# Shaping a Minibinder Against Sigma Factor YlaC

A lone tryptophan marks one end of a largely helical site, rich in acidic and hydrophobic side chains, on the RNA polymerase sigma factor YlaC from Paenibacillaceae. This is the target of a 64-residue minibinder that meets it with two helices and their connecting loop.

Target sequence: MVMAVKQDGKENPSVAIETDYYEARDFPELYDEYFDRVNRYLRCRVHSSWDADDLTTSVFLKALEKFDQYSRRSPFASWIFRIAHNTFIDFVRKVREYPTEAEELLFIEADDEYQPELRVLSKEEMTLLRTRLNMLSQDQRDVLTLRFFADLKISQVAEVLGKSESSVKMISHRGIKVLQSFYEEGDRHEG

Starting binder: MKDLKKAKTEKQVEKIVKEVVEKLKKGKISLPPEEILSFLERVMKRAGDSGLFKDEFKRFFEKV

Co-folded model of the target and the binder:
Amino acid sequence: MVMAVKQDGKENPSVAIETDYYEARDFPELYDEYFDRVNRYLRCRVHSSWDADDLTTSVFLKALEKFDQYSRRSPFASWIFRIAHNTFIDFVRKVREYPTEAEELLFIEADDEYQPELRVLSKEEMTLLRTRLNMLSQDQRDVLTLRFFADLKISQVAEVLGKSESSVKMISHRGIKVLQSFYEEGDRHEG
Amino acid sequence: MKDLKKAKTEKQVEKIVKEVVEKLKKGKISLPPEEILSFLERVMKRAGDSGLFKDEFKRFFEKV
Repeated sequence: MVMAVKQDGKENPSVAIETDYYEARDFPELYDEYFDRVNRYLRCRVHSSWDADDLTTSVFLKALEKFDQYSRRSPFASWIFRIAHNTFIDFVRKVREYPTEAEELLFIEADDEYQPELRVLSKEEMTLLRTRLNMLSQDQRDVLTLRFFADLKISQVAEVLGKSESSVKMISHRGIKVLQSFYEEGDRHEG
Repeated sequence: MKDLKKAKTEKQVEKIVKEVVEKLKKGKISLPPEEILSFLERVMKRAGDSGLFKDEFKRFFEKV
């Protein structure tokens, strides 16, 4: 049982913020802090950077509309990435139902130099990464991209996906094992 | 091309402003007006600081 916040004698109006369960920042500050993380996550999930950027816009418009419903008892990261994940799922479903919209975007796909967070990786490294991510199961890809591109802790990934932490740990472990076998197989090909 | 990317960025900002205005008219955003303006300023700064949409948004608030 958690004890109430210890009192310093007279007043303690902000001690609750020390528990990390109460987000005090306003929406514009949070938008600035999370824009790049959300965009990076979406750019690893969709083929076109144009689509990823459009989805990033949609995420923050939905977040703006729903911000007064954000309880601030969970990390904002969990909350915003739940919106981002759901927005991605809706996009994938729409692409399956209406392939023409996806084809329309093929003419505008930007090169990798317009993906700031991805500029650390070469084009070849980025292509290989995307190929390896596509070899994962859907659950493995969901968990690993949230962990490594959205930089979420296991508990936050569990919250985003509606899974238990033990399930997320297991899926993460299996996904990493798949990626490791890919590397080990490549090393011993000539040998 | 950079000109094509700039045009798409400006189109995205225009879409954002229009959608924010529509959501405000429908009562779907409960944030204070100054927070909404601050959000739009940050959107425009990230897109290359187009002041045009900021002025249009201010006029809308003065109307409402």

All structures and binding effects here are computed, not measured, and may be mistaken. Each mutant is compared with the parent sequence, the best design so far, and its mutations carry forward only if it becomes the new parent.

## The loop and helix 2

Binder L31 rests against target F27 and F67, while binder K5 and E34 make no steady contact. Could K5E, L31V and E34A together cost the binder some grip?

Result: Yes, the predicted grip loosens. V31 trades target F27 for L64, and binder S30 loses its hydrogen bond to target D68. The shorter side chain may shift the loop, though no mutation is tested alone.

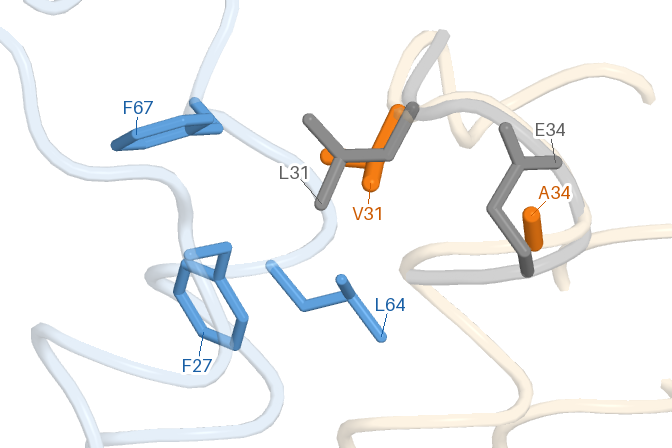
L31V and E34A with target F27, L64 and F67, showing old side chains in gray, new ones in orange and target residues in blue. These views use one predicted model apiece and draw its polar contacts as dashes; the description keeps to bonds found in a majority of the models.

Binder S38, on helix 2, touches target P28. Would S38F be a gain or a loss for binding?

Result: A large predicted loss. No reliable bound arrangement emerges, perhaps because a phenyl ring cannot fit beside the proline.

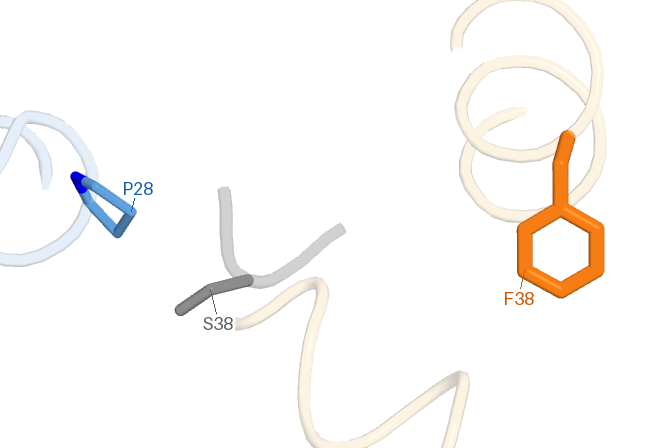
S38F laid onto the parent's pose, beside target P28.

Binder R46 forms salt bridges with target D32 and D36 and leans on F35. Does R46A improve affinity?

Result: No, predicted affinity drops sharply, and the binder's placement becomes uncertain. Alanine has neither charge nor reach, which suggests that pairing with these aspartates anchors helix 2.

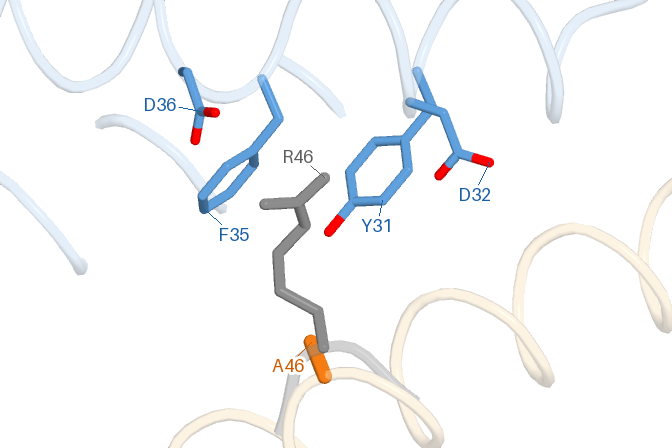
R46A with target Y31, D32, F35 and D36.

K5Y, L31P and S38A alter a binder lysine with no steady contact, the leucine against target F27 and F67, and the serine against target P28. Would this mutant bind better or worse than the parent sequence?

Result: Far worse, by prediction, with no dependable docking. Proline may distort the loop, but the other mutations could contribute.

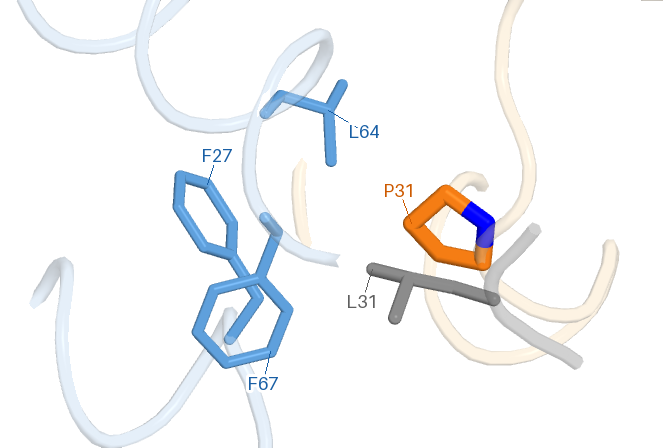
L31P with target F27, L64 and F67.

## Side chains along both helices

Binder K8 touches target W50, and binder K23 pairs with target E65. Binder R42 lies across target P28, E29 and Y31 and forms a salt bridge with D32. Does a mutant with K8R, K23R and R42F gain or lose affinity?

Result: It loses much of its predicted affinity. R8 bonds with target S49 and D53 but approaches the target's positive R43, while R23 keeps its salt bridge. F42 still touches target D32 but cannot balance its charge, one plausible cause among these changes.

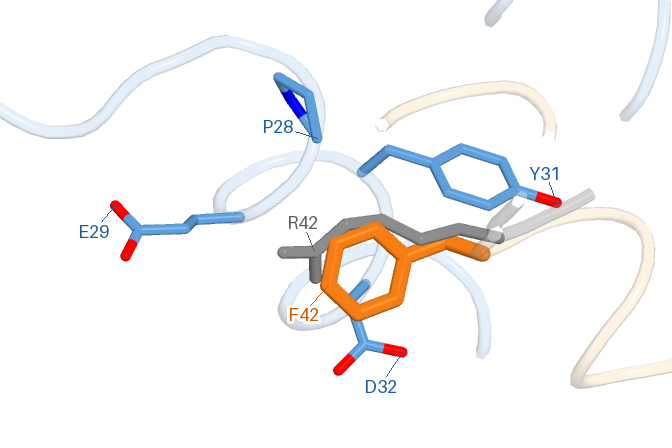
R42F with target P28, E29, Y31 and D32.

Binder E19 touches target L61, binder K28 touches target E65, and binder R42 pairs with target D32. Could E19D, K28H and R42Q weaken the grip?

Result: Yes, the modelled grip loosens greatly, leaving no trustworthy complex. Losing the charge at position 42 is again a suspect, though it is not isolated.

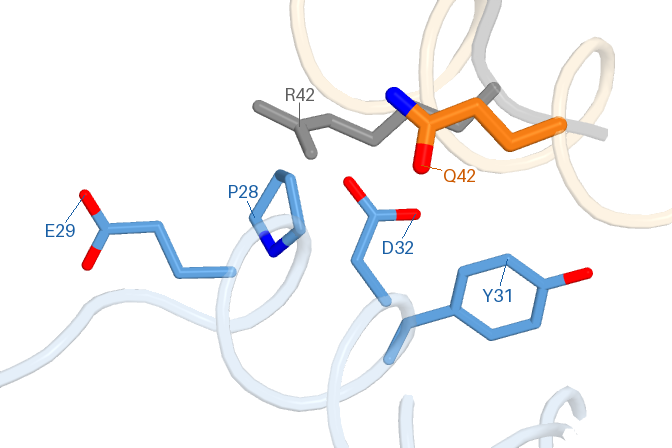
R42Q with target P28, E29, Y31 and D32.

Binder E35 sits against target P28 and the similarly charged D26. Would E35M be a gain or a loss?

Result: Neither one, as predicted binding is about the same. M35 keeps both neighbours without the repulsion, but binder L31 slips off target F27, and the effects may cancel.

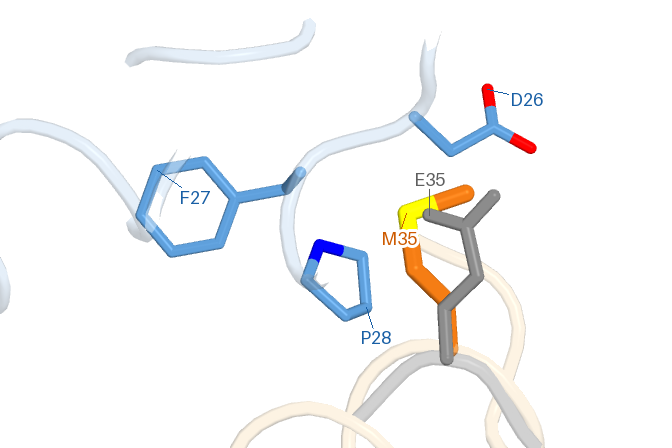
E35M with target D26, F27 and P28.

Binder I16 lies against target T57 and L61, binder K23 pairs with target E65, and binder S30 hydrogen-bonds to target D68. Do I16H, K23L and S30H improve affinity?

Result: No, predicted affinity is steady. H16 keeps its neighbours and hydrogen-bonds to target D54, H30 preserves the bond to D68, and L23 gives up the salt bridge. New contacts may offset that loss.

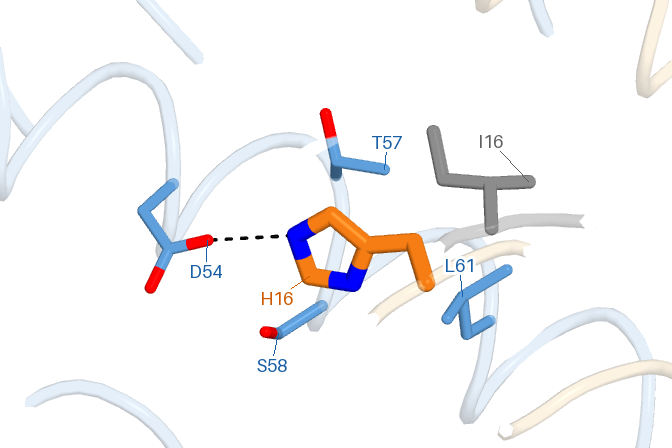
I16H with target D54, T57, S58 and L61.

## Opposite target Y31

Binder V43, on helix 2, rests against target Y31. Would V43T bind better or worse than the parent sequence?

Result: Worse, in the prediction, although T43 hydrogen-bonds to Y31 and binder R46 now touches that tyrosine. Threonine keeps valine's branched bulk, and the bond may not repay the cost of stripping water from its hydroxyl.

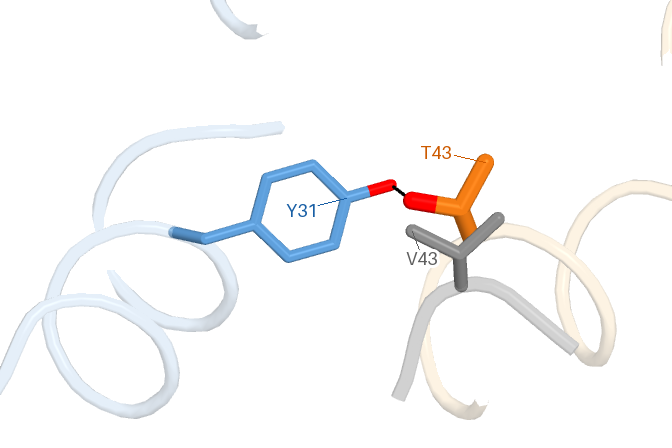
V43T beside target Y31.

V43S replaces the same valine against target Y31 with serine. Does this mutant gain or lose affinity?

Result: It gains predicted affinity and becomes the parent sequence. S43 still touches Y31. On helix 1, binder K8 gains a salt bridge to target D53, and binder K15 a hydrogen bond to target S58. A smaller side chain may let the whole binder settle more snugly.

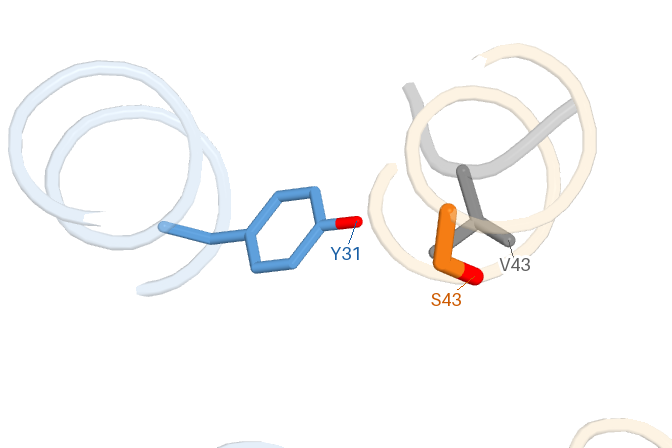
V43S beside target Y31.

Binder S43 now touches target Y31. Could S43L cost some grip?

Result: Yes, the computed grip loosens greatly. L43 reaches target T57 as well, but binder K8 lets go of target D53, and binder Q12 loses its hydrogen bond to T57. Leucine probably wedges the surfaces apart, consistent with a position that favors small size.

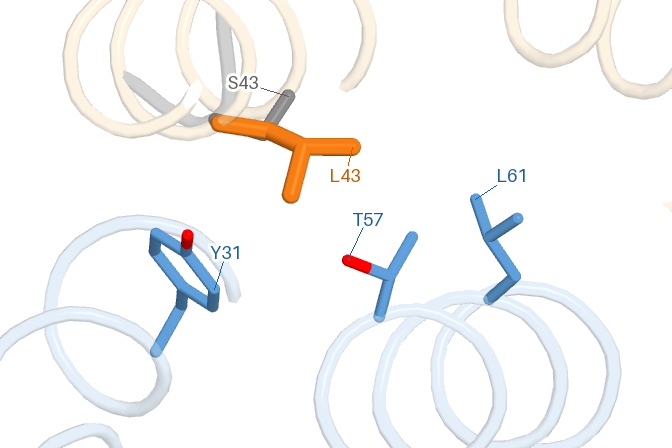
S43L with target Y31, T57 and L61.

## The face of helix 1

Binder K8 meets target W50 and D53, binder E19 meets target L61, and binder K23 meets target L61 and E65. Would K8R, E19D and K23R together be a gain or a loss?

Result: A large predicted loss. Both arginines keep their salt bridges, but R8 again nears target R43, and binder K15 loses interactions with target D54, T57 and S58. Repulsion or a shifted helix could be responsible.

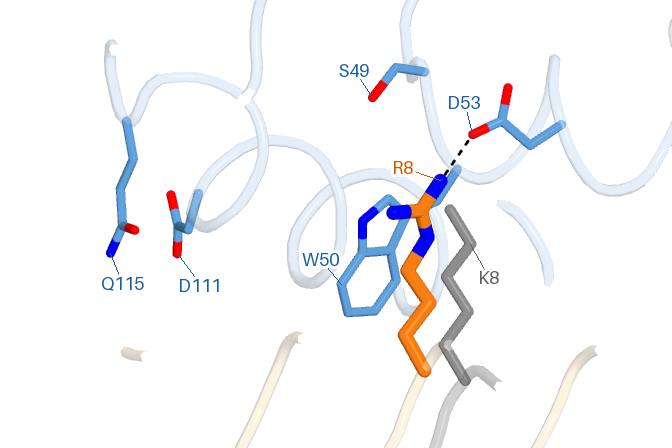
K8R with target residues including S49, W50 and D53.

E19D alone shortens the binder glutamate lying against target L61. Does it improve affinity?

Result: No, predicted affinity falls steeply, and no convincing placement remains. Glutamate's extra methylene may be needed to cover L61 well. This mutation could account for the losses of both earlier mutants containing it, so those say little about their other mutations.

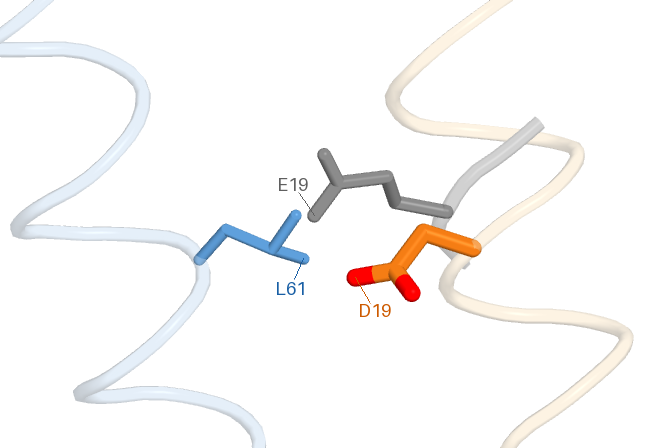
E19D beside target L61.

E19K keeps a long side chain at this contact with target L61 but reverses its charge. Would it bind better or worse than the parent sequence?

Result: Far worse, as modelled. K19 still touches L61, yet binder K8 loses target D53, and binder Q12 its bond to target T57. Both length and negative charge seem to matter, although the contacts do not explain the charge preference.

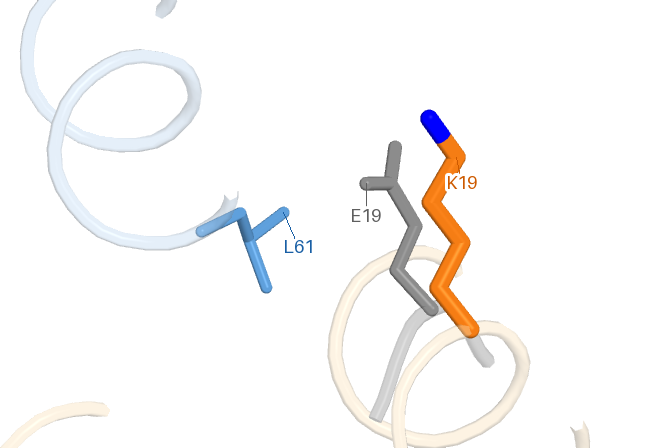
E19K beside target L61.

Binder L4 has no steady contact, binder K8 touches target W50 and pairs with D53, and binder Q12 hydrogen-bonds to target D54 and T57. Does a mutant with L4P, K8H and Q12I gain or lose affinity?

Result: It gains predicted affinity, and all three mutations join the parent sequence. P4 grazes W50, H8 lies against W50 and hydrogen-bonds to D53, and I12 rests on D54. The fit around the tryptophan may improve, but no single mutation can be credited.

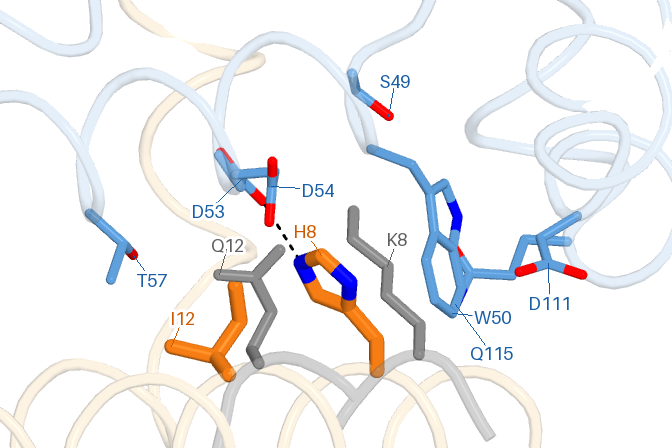
K8H and Q12I with target residues including W50, D53, D54 and T57.

## Around target P28 and T57

Binder E35 sits by target D26 and P28, binder S38 also touches P28, and binder A47 has no steady contact. Could E35Q, S38D and A47R cost some grip?

Result: No, the expected grip stays about as before. Q35 hydrogen-bonds to D26, D38 still touches P28, and R47 forms a salt bridge with target D53 and a hydrogen bond with T57. These polar contacts may do little more than replace bonds to water.

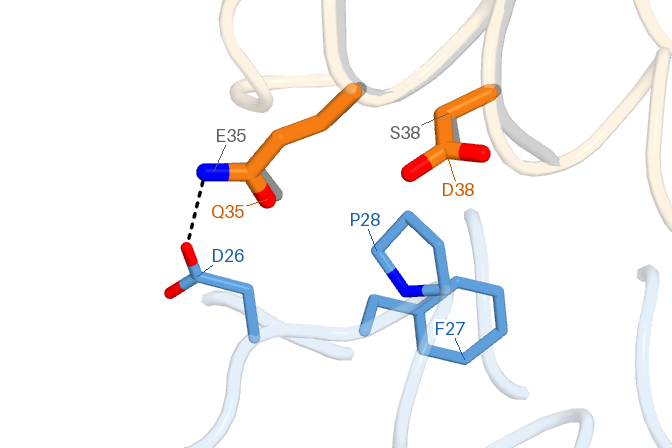
E35Q and S38D with target D26, F27 and P28.

Binder I16 now rests against target T57. Would I16A be a gain or a loss?

Result: A large predicted loss. A16 touches target L61 instead, and binder K15 loses contacts with target T57, S58 and L61. Bulk here probably helps seat helix 1, which fits the earlier tolerance of histidine alongside other mutations.

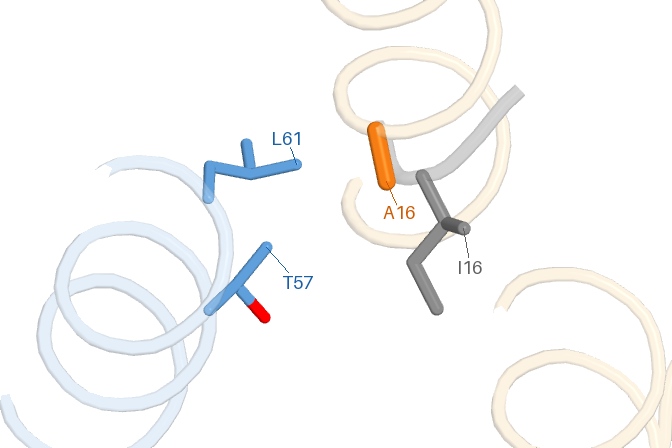
I16A with target T57 and L61.

## The whole interface

The best design carries L4P, K8H, Q12I and V43S, and is predicted to bind far better than the starting binder.

Final binder: MKDPKKAHTEKIVEKIVKEVVEKLKKGKISLPPEEILSFLERSMKRAGDSGLFKDEFKRFFEKV

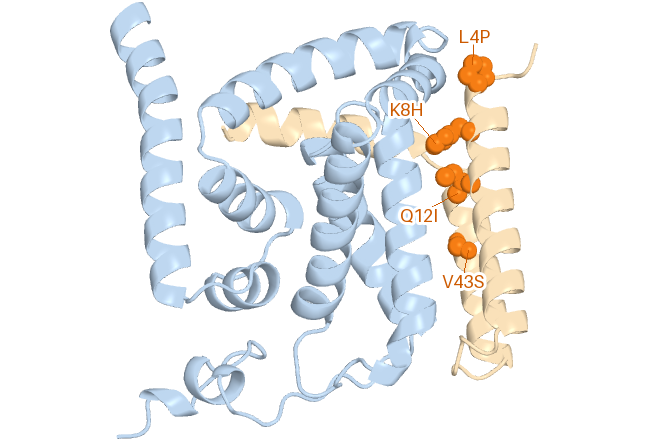
The final complex, with the target pale blue, the binder pale orange and side chains that differ from the start as orange spheres.

On binder helix 2, the predictions favor arginine at 46 against target D32 and D36, and probably at 42, which is never mutated alone. Binder F39 and the loop's L31 cover the hydrophobic patch around target F27 and L64. Small side chains suit binder positions 38 and 43, with serine the best tried opposite target Y31.

On binder helix 1, they favor bulk at 16, glutamate at 19, and the combination of P4, H8 and I12 near target W50, D53 and D54. Binder K15 and K23 complement target D54 and E65.

They disfavor phenylalanine at 38, threonine or leucine at 43, alanine at 16 or 46, and aspartate or lysine at 19. An added contact does not ensure better predicted binding, and what appears to count is keeping both helices seated together.